# Reshaping a nanobody against a Nonlabens DUF4468 protein

The surface this nanobody covers combines aromatic side chains from strands, hydrophobic ones from helices, and loops carrying both greasy and charged groups. It belongs to a DUF4468 domain-containing protein from Nonlabens sp. YIK11.

Target sequence: MSVNAQELTEKFTVNSEGVNGQIVIEAEGSAMELYQNAKRHLQDRFVNPDNAILLDMEGETLRYKAFSPTLWTYKAMLVSADYYLGYVMTIDFKDGRMRLTYSNMESRSKFSDGTRAGYDLDQTIKGLYRKNGKITSRFEGMPEAFENYMNLEALIIKSGSQGETKKDDW

Starting nanobody: DVQLVESGGGLVQPGGSLRLSCAASESISGINPYAWYRQGPGEQRELVAVITSAGSTNYADSVKGRFTISRDNAKNMVYLLMSNLRPEDTAVYYCNRGEDDPWGQGTQVTVSS

Predicted complex (target, then binder):
């Protein structure tokens, strides 16, 4: 991948203070160019774009609902659970920049017995930390895993909005 | 650290019942599961029952069908209802959050005629 997290001037954070879900990223192009490229990118990415795209204001805003792949696995005490992120992404476009906003963020879980649950992500992350700031050991890497996914998604959106899609001649 | 205080143990006859309580100093509404353990004389501590944040439960084979773990998030309590108690259930019982917190003093359960 030609894009990495070092290209973001602002980054999403997931830590003991909770979740920061809004950033501004710089991108070359007019608002309309960024919008058109991002929309094409999203349509190519989703199996069913009509279900995923919640709002489409031409040249101004795209909003979509998505789920990450498994980001963290818990195995202990006769239980196993996979955790992933459910969210809404809003992309607001202006000349030379985009504002990315996560909302409705949930830590979604799938347990080995088939049980599923969802909890507010900010509350979930804060609840992993003890009063002394130490994270519960079985979830030690979970905040970083969620943070990495959130920033990778921002880079993918940036790349898609700048038309970084391979074109094949045939 | 989270303080977990066990209570409700005592002396009971075989076939009897007890309900153990685990009071937490912080909210238990997060994604961490909670469990009861026990340690008999000269034995290693063993897992007895677990309850997840979603309410799913699992039990050691030796207590399945006789013990019930439950939780009350509003009261920050985890419970273990023990029924049809046997002398083999005699132990100090502890609750913990996946062994992440220091072990408390526990609560003694003695099943004897």
């Amino acid at each position: 991948m030609s894009v990495n997290a070092q290209e973001l001037t602002e980054k999403f954070t997931v830590n003991s203070e909770g979740v920061n879900g809004q950033i501004v990223i710089e991108a070359e192009g007019s608002a309309m160019e960024l919008y058109q490229n991002a929309k094409r990118h999203l349509q190519d990415r989703f199996v069913n774009p009509d279900n995923a795209i919640l709002l489409d204001m031409e040249g101004e805003t795209l909003r979509y609902k998505a789920f990450s792949p498994t980001l963290w696995t818990y195995k202990a005490m006769l239980v196993s659970a996979d955790y992933y992120l459910g969210y809404v992404m809003t992309i607001d476009f202006k000349d030379g920049r985009m504002r990315l906003t996560y909302s409705n963020m949930e830590s979604r879980s799938k347990f080995s017995d088939g049980t599923r649950a969802g909890y507010d992500l900010d509350q979930t992350i804060k609840g992993l930390y003890r009063k002394n700031g130490k994270i519960t050991s079985r979830f030690e890497g979970m905040p970083e895993a969620f943070e990495n996914y959130m920033n990778l998604e921002a880079l993918i959106i940036k790349s898609g909005s700048q038309g970084e899609t391979k074109k094949d001649d045939w | 650290d989270v303080q977990l205080v066990e209570s409700g143990g005592g002396l009971v006859q075989p076939g009897g019942s007890l309900r153990l309580s685990c009071a937490a100093s912080e909210s238990i509404s997060g994604i961490n599961p909670y469990a009861w353990y026990r340690q008999g004389p000269g034995e290693q501590r063993e897992l007895v029952a677990v309850i997840t944040s979603a309410g799913s439960t699992n039990y050691a084979d030796s207590v399945k069908g006789r013990f019930t773990i439950s939780r009350d998030n509003a009261k920050n309590m985890v419970y273990l209802l023990m029924s049809n108690l046997r002398p083999e259930d005699t132990a100090v019982y502890y609750c913990n959050r996946g062994e992440d917190d220091p072990w408390g003093q526990g609560t003694q359960v003695t099943v004897s005629s």

All structures here are computed, and every shift in binding is a model's estimate, not a measurement. Residues are numbered sequentially along each chain, without an antibody scheme. Changes are always in the nanobody, and each variant is built on and compared with the best design so far.

## N58Y/E99Q

N58 in CDR2 rests against target L78 and hydrogen-bonds to its backbone, while E99 in CDR3 only grazes target R138. What happens with N58->Y/E99->Q?

The pair is expected to reduce affinity and is dropped. The model cannot place the variant reliably. Tyrosine may be too long to keep the backbone bond, but the lost charge could also matter.

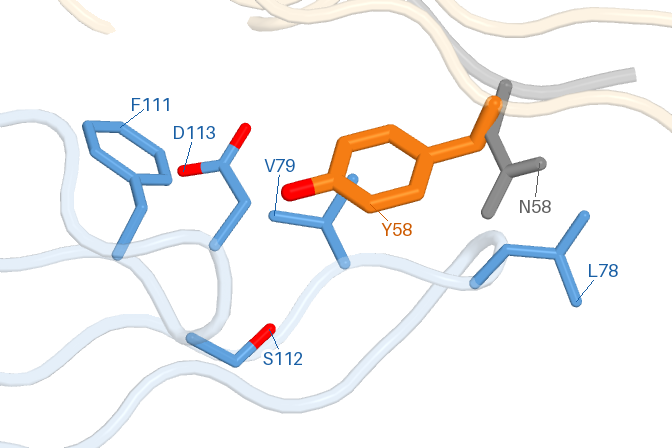
N58->Y near target L78 and V79, with the old side chain gray, the new one orange and target residues blue. The close-ups each come from a single predicted structure, whose polar contacts are dashed; the text follows the consensus of the predictions, so the two can differ.

## I31V/P33Y/S53V/G98R

In CDR1, I31 nestles among target Y83, T124, L128, F139 and M142, and P33 meets target Y74 and M77. The backbones of S53 and G98 bond to target Y119 and R138, respectively. How does I31->V/P33->Y/S53->V/G98->R fare?

It brings a predicted loss, with no dependable pose, and is discarded. Arginine beside an arginine-bearing target loop is one suspect among the four changes.

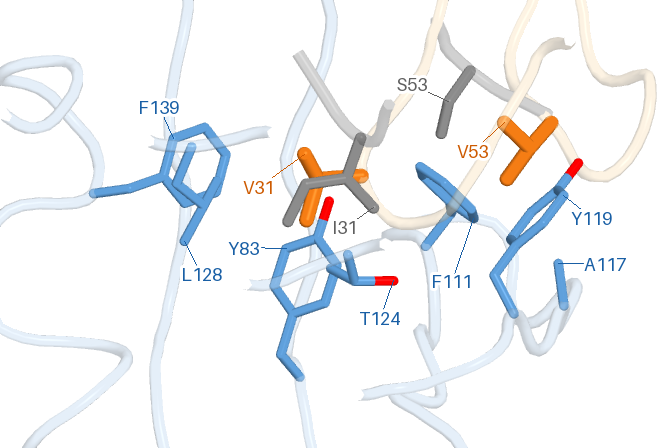
I31->V and S53->V with target Y83, Y119, L128 and F139.

## D100L

D100 in CDR3 lies against target T136 and S137, hydrogen-bonding to the serine's side chain and backbone. Can D100->L trade those bonds for hydrophobic contact?

This change alone is expected to reduce affinity, so aspartate stays. The binding geometry becomes uncertain, plausibly because leucine's side chain offers this polar loop no hydrogen bonds.

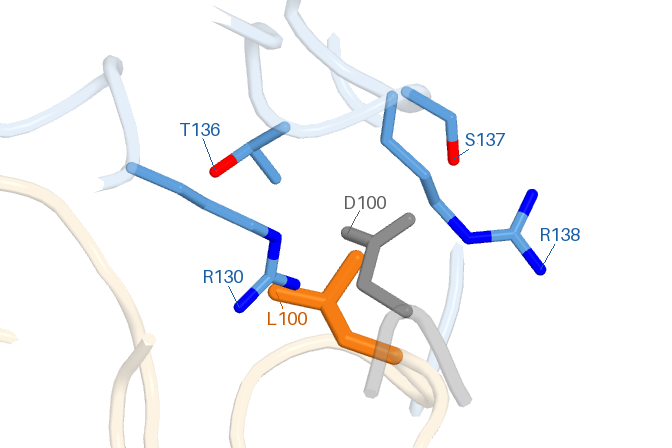
D100->L beside target R130, T136 and S137.

## I31E/A35D

I31 occupies its largely hydrophobic pocket, and A35, also in CDR1, just reaches target M77. What do the two acids of I31->E/A35->D do?

The result is a predicted loss, and neither is kept. No trustworthy complex emerges. Burying a charge at 31 is probably costly, though the aspartate may contribute.

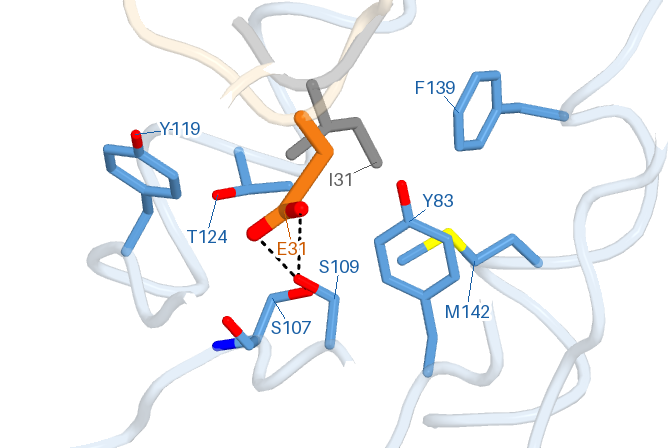
I31->E among target Y83, T124, F139 and M142.

## N32S/P33M/S53K/D100E

N32 in CDR1 bonds to target T136 and touches target F139. P33 meets target Y74 and M77, S53 holds target Y119, and D100 bonds to target S137. Where does N32->S/P33->M/S53->K/D100->E lead?

It leads to a large predicted loss and is set aside. With several contacts disturbed together and no reliable pose, the blame cannot be assigned.

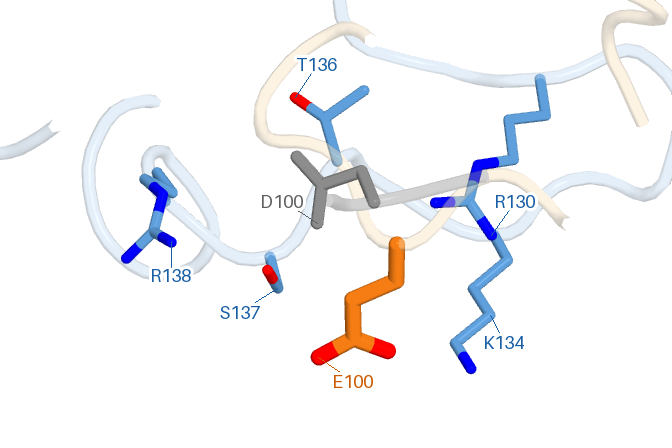
D100->E, laid onto the earlier design's pose, near target R130, T136 and S137.

## A35E/G98D

A35 hardly meets target M77, and G98 offers only a backbone bond to target R138. What follows from A35->E/G98->D?

The pair is expected to enhance affinity and becomes the best design so far. E35 forms a salt bridge with target R138. D98 forms one with target R130 and hydrogen-bonds to target S137 and the loop's backbone, although nanobody N32 lets go of target T136. Matching the loop's positive charge probably helps, but the two acids share the credit.

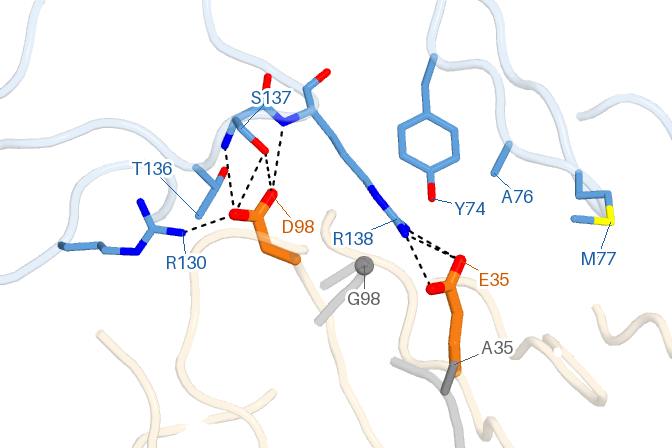
G98->D and A35->E with target R130, S137 and R138.

## Y59P/R97Q

Y59 in CDR2 skims target L78, and R97 in CDR3 sits near the like charge of target R130. Does Y59->P/R97->Q pay off?

Affinity is expected to fall, so both are left behind. P59 still skims target L78, Q97 grazes target R138, and nanobody E35 gains a bond to target Y74. These contacts do not explain the loss; proline may strain the nanobody's backbone.

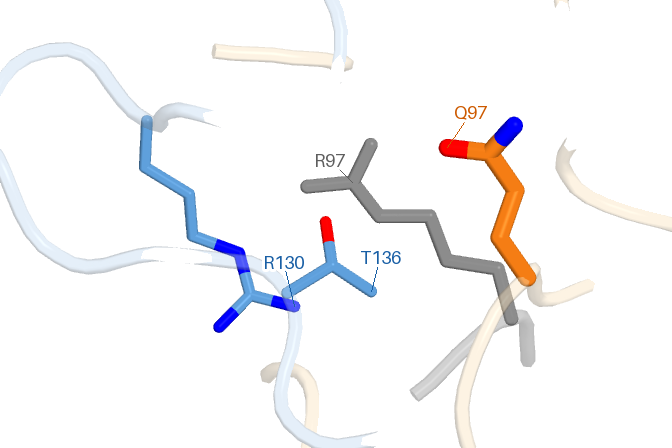
R97->Q near target R130 and T136.

## N58L

N58 both touches target L78 and bonds to its backbone. Would N58->L, similar in size but nonpolar, suit that neighbor?

The predicted loss is large, with no credible pose, and asparagine stays. Taken with the earlier tyrosine variant, this suggests that a short, well-placed hydrogen-bonding group matters more here than hydrophobic surface.

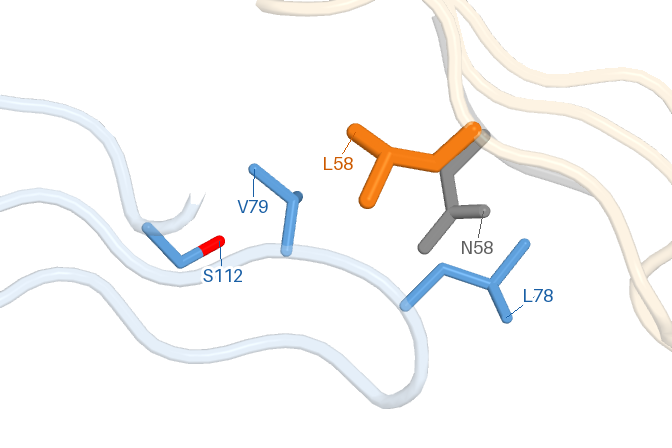
N58->L beside target L78 and V79.

## I31F/D101E

I31 fills its pocket, now also touching target Y119, and D101 in CDR3 forms a salt bridge with target R130. Is there room for I31->F/D101->E?

Enlarging both is expected to reduce affinity sharply, and the variant is dropped. Its placement is unreliable. The ring may crowd the pocket, or the longer acid may misalign the bridge.

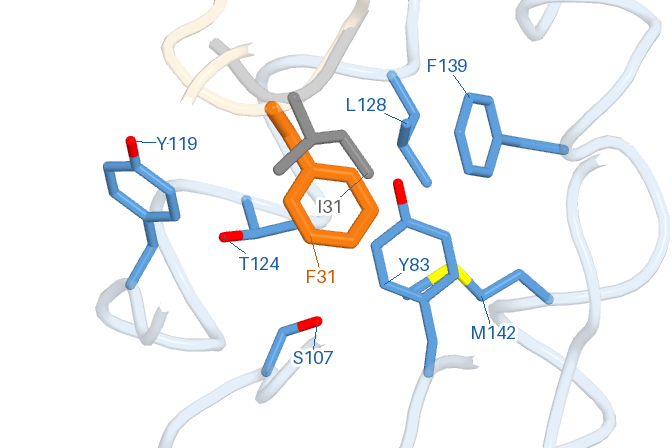
I31->F among target Y83, Y119, L128 and F139.

## N32F

N32 now touches only target F139. What does an aromatic ring do here, in N32->F?

It gives a predicted gain and is carried forward. F32 lies against target L128, T136 and F139, probably covering hydrophobic surface that asparagine used poorly. Nanobody D98 loses a bond to the target backbone, while nanobody R97 is no longer close to target R130.

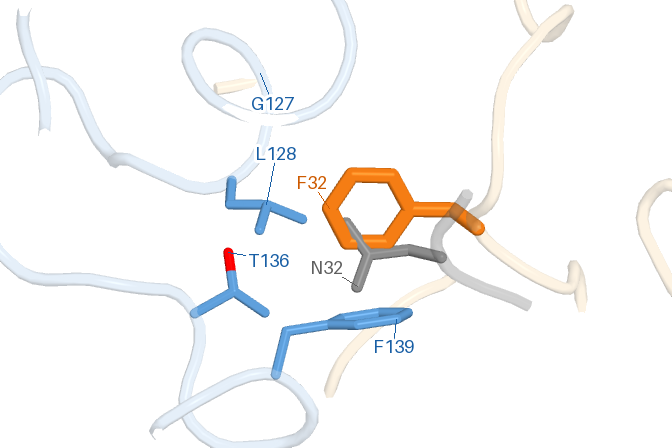
N32->F with target G127, L128, T136 and F139.

## A54P

A54 in CDR2 leans on target F111. How does the loop take A54->P?

Proline is expected to enhance affinity and joins the best design so far. It keeps target F111 and adds target T115 and A117, while nanobody S53 now bonds to target Y119 through its side chain instead of its backbone. Broader contact and a stiffer loop are plausible reasons.

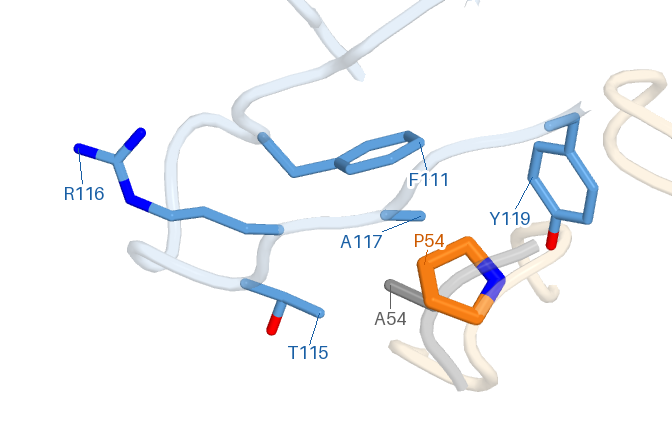
A54->P beside target F111, T115 and A117.

## S29Y/P33V/Y59S/E99D

S29 in CDR1 has no steady partner, P33 touches target Y74, Y59 skims target L78, and E99 now forms a salt bridge with target R138. What is the net effect of S29->Y/P33->V/Y59->S/E99->D?

Together they yield a predicted gain, and all four are kept. Y29 reaches target Y119, V33 spans target Y74 and V79, and nanobody D98 gains a bond to target Y74. S59 remains peripheral, and D99 gives up the bridge. Added packing may outweigh that sacrifice, but no single change can claim the gain.

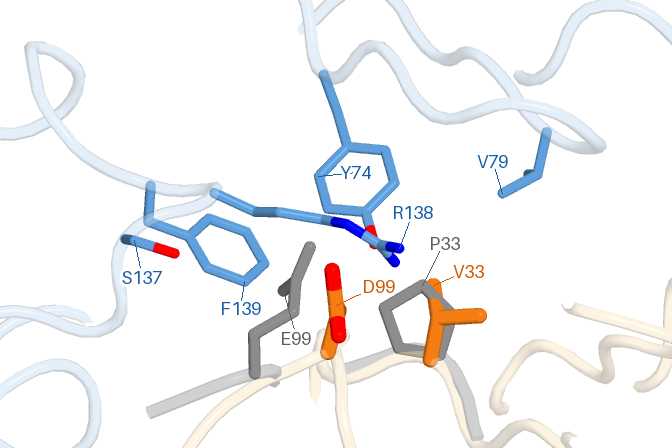
P33->V and E99->D with target Y74, V79, S137 and R138.

## Y29S

Y29 rests on target Y119. What happens when Y29->S restores the original residue?

Predicted affinity is essentially unchanged, and the best design so far keeps its tyrosine. The contact disappears, so it seems dispensable, and the preceding gain probably came from the other changes.

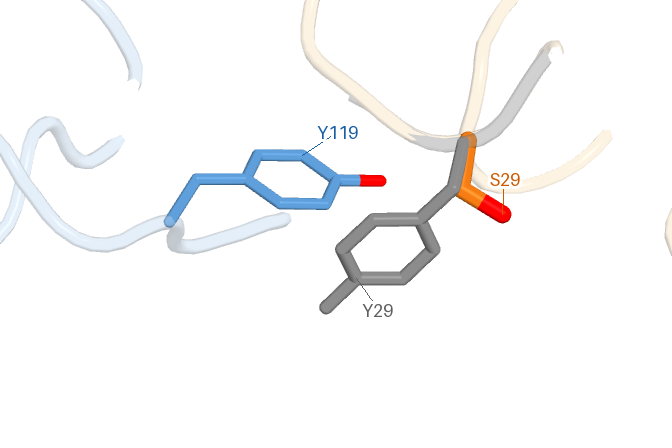
Y29->S near target Y119.

## V50L

V50 in CDR2 sits against target L78 and V79. Does the extra carbon of V50->L matter?

Expected affinity holds about level, so valine remains. Leucine touches the same two residues, suggesting that either aliphatic side chain serves. Elsewhere, nanobody D98 gains a bridge to target R138 and nanobody S53 loses its bond to target Y119.

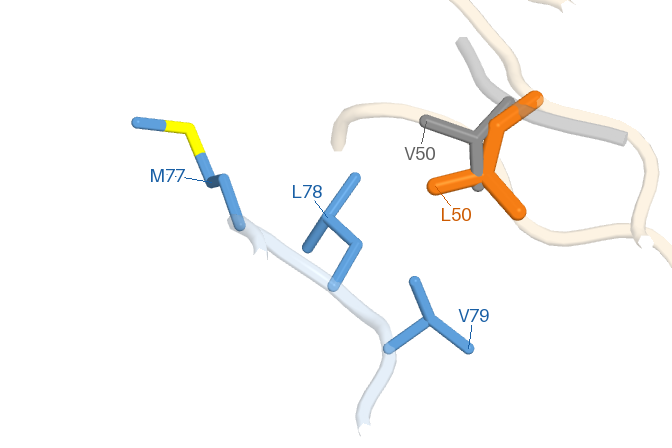
V50->L with target M77, L78 and V79.

## G30E/D101S

G30 in CDR1 brushes target Y119, and D101 pairs with target R130. Can G30->E/D101->S move an acid from one loop to the other?

A large predicted loss rules this variant out. E30 finds no new partner, S101 has no steady contact, and target Y119 loses its packing with nanobody Y29 and I31 and its bond to S53. Both the missing salt bridge and a disturbed CDR1 could be responsible.

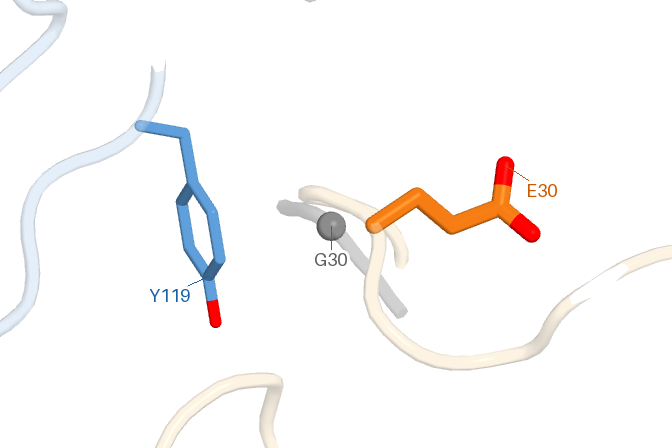
G30->E near target Y119.

## Y29V/I31F/V33Y/D99Y

Y29 touches target Y119, I31 fills its pocket, V33 spans target Y74 and V79, and D99 grazes target S137 and R138. How does Y29->V/I31->F/V33->Y/D99->Y compare?

It is expected to reduce affinity greatly and is not kept. Y33 adds target F111 and a bond to target Y83, but F31 retains only target T124 and L128, and nanobody F32 leaves target L128 and F139. V29 and Y99 offer little, and nanobody D100 loses a salt bridge with target R130. The bulky rings may lever CDR1 out of its seat.

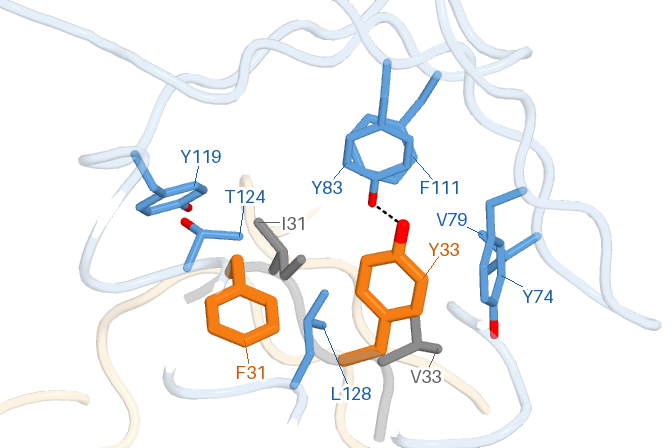
I31->F and V33->Y among target Y74, Y83, T124 and L128.

## What this target wants

The best design overall carries S29->Y/N32->F/P33->V/A35->E/A54->P/Y59->S/G98->D/E99->D. Its modelled interface is confident, and its predicted affinity is far above that of the start.

Final nanobody: DVQLVESGGGLVQPGGSLRLSCAASESIYGIFVYEWYRQGPGEQRELVAVITSPGSTNSADSVKGRFTISRDNAKNMVYLLMSNLRPEDTAVYYCNRDDDDPWGQGTQVTVSS

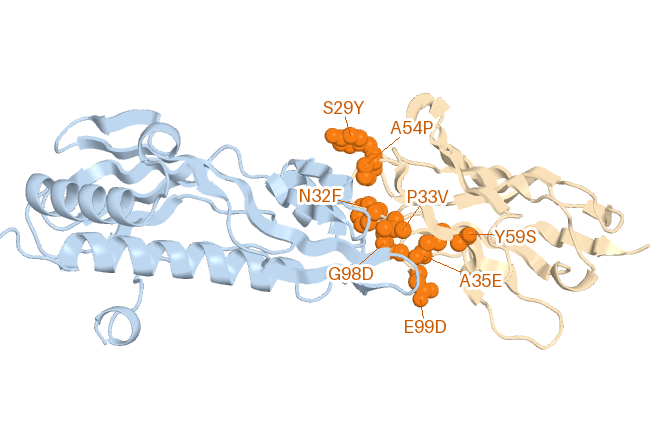
The final complex, with the target pale blue, the nanobody pale orange and side chains that differ from the start as orange spheres.

The predictions favor a closely fitted hydrophobic CDR1: isoleucine at 31 in the pocket around target Y83, L128 and F139, phenylalanine beside it at 32, and a compact residue at 33. In CDR2, they favor proline at 54 against target F111 and asparagine at 58 for the backbone of target L78. Nanobody positions 29 and 50 appear more forgiving.

Acids are favored around the target's basic loop, with nanobody E35 facing target R138, D100 and D101 facing target R130, and D98 bonding to target Y74. Avoid leucine at 58 or 100, each a predicted loss on its own. Be wary, too, of replacing I31 or D101 or putting bulk at 33, although those warnings rest on changes made in combination.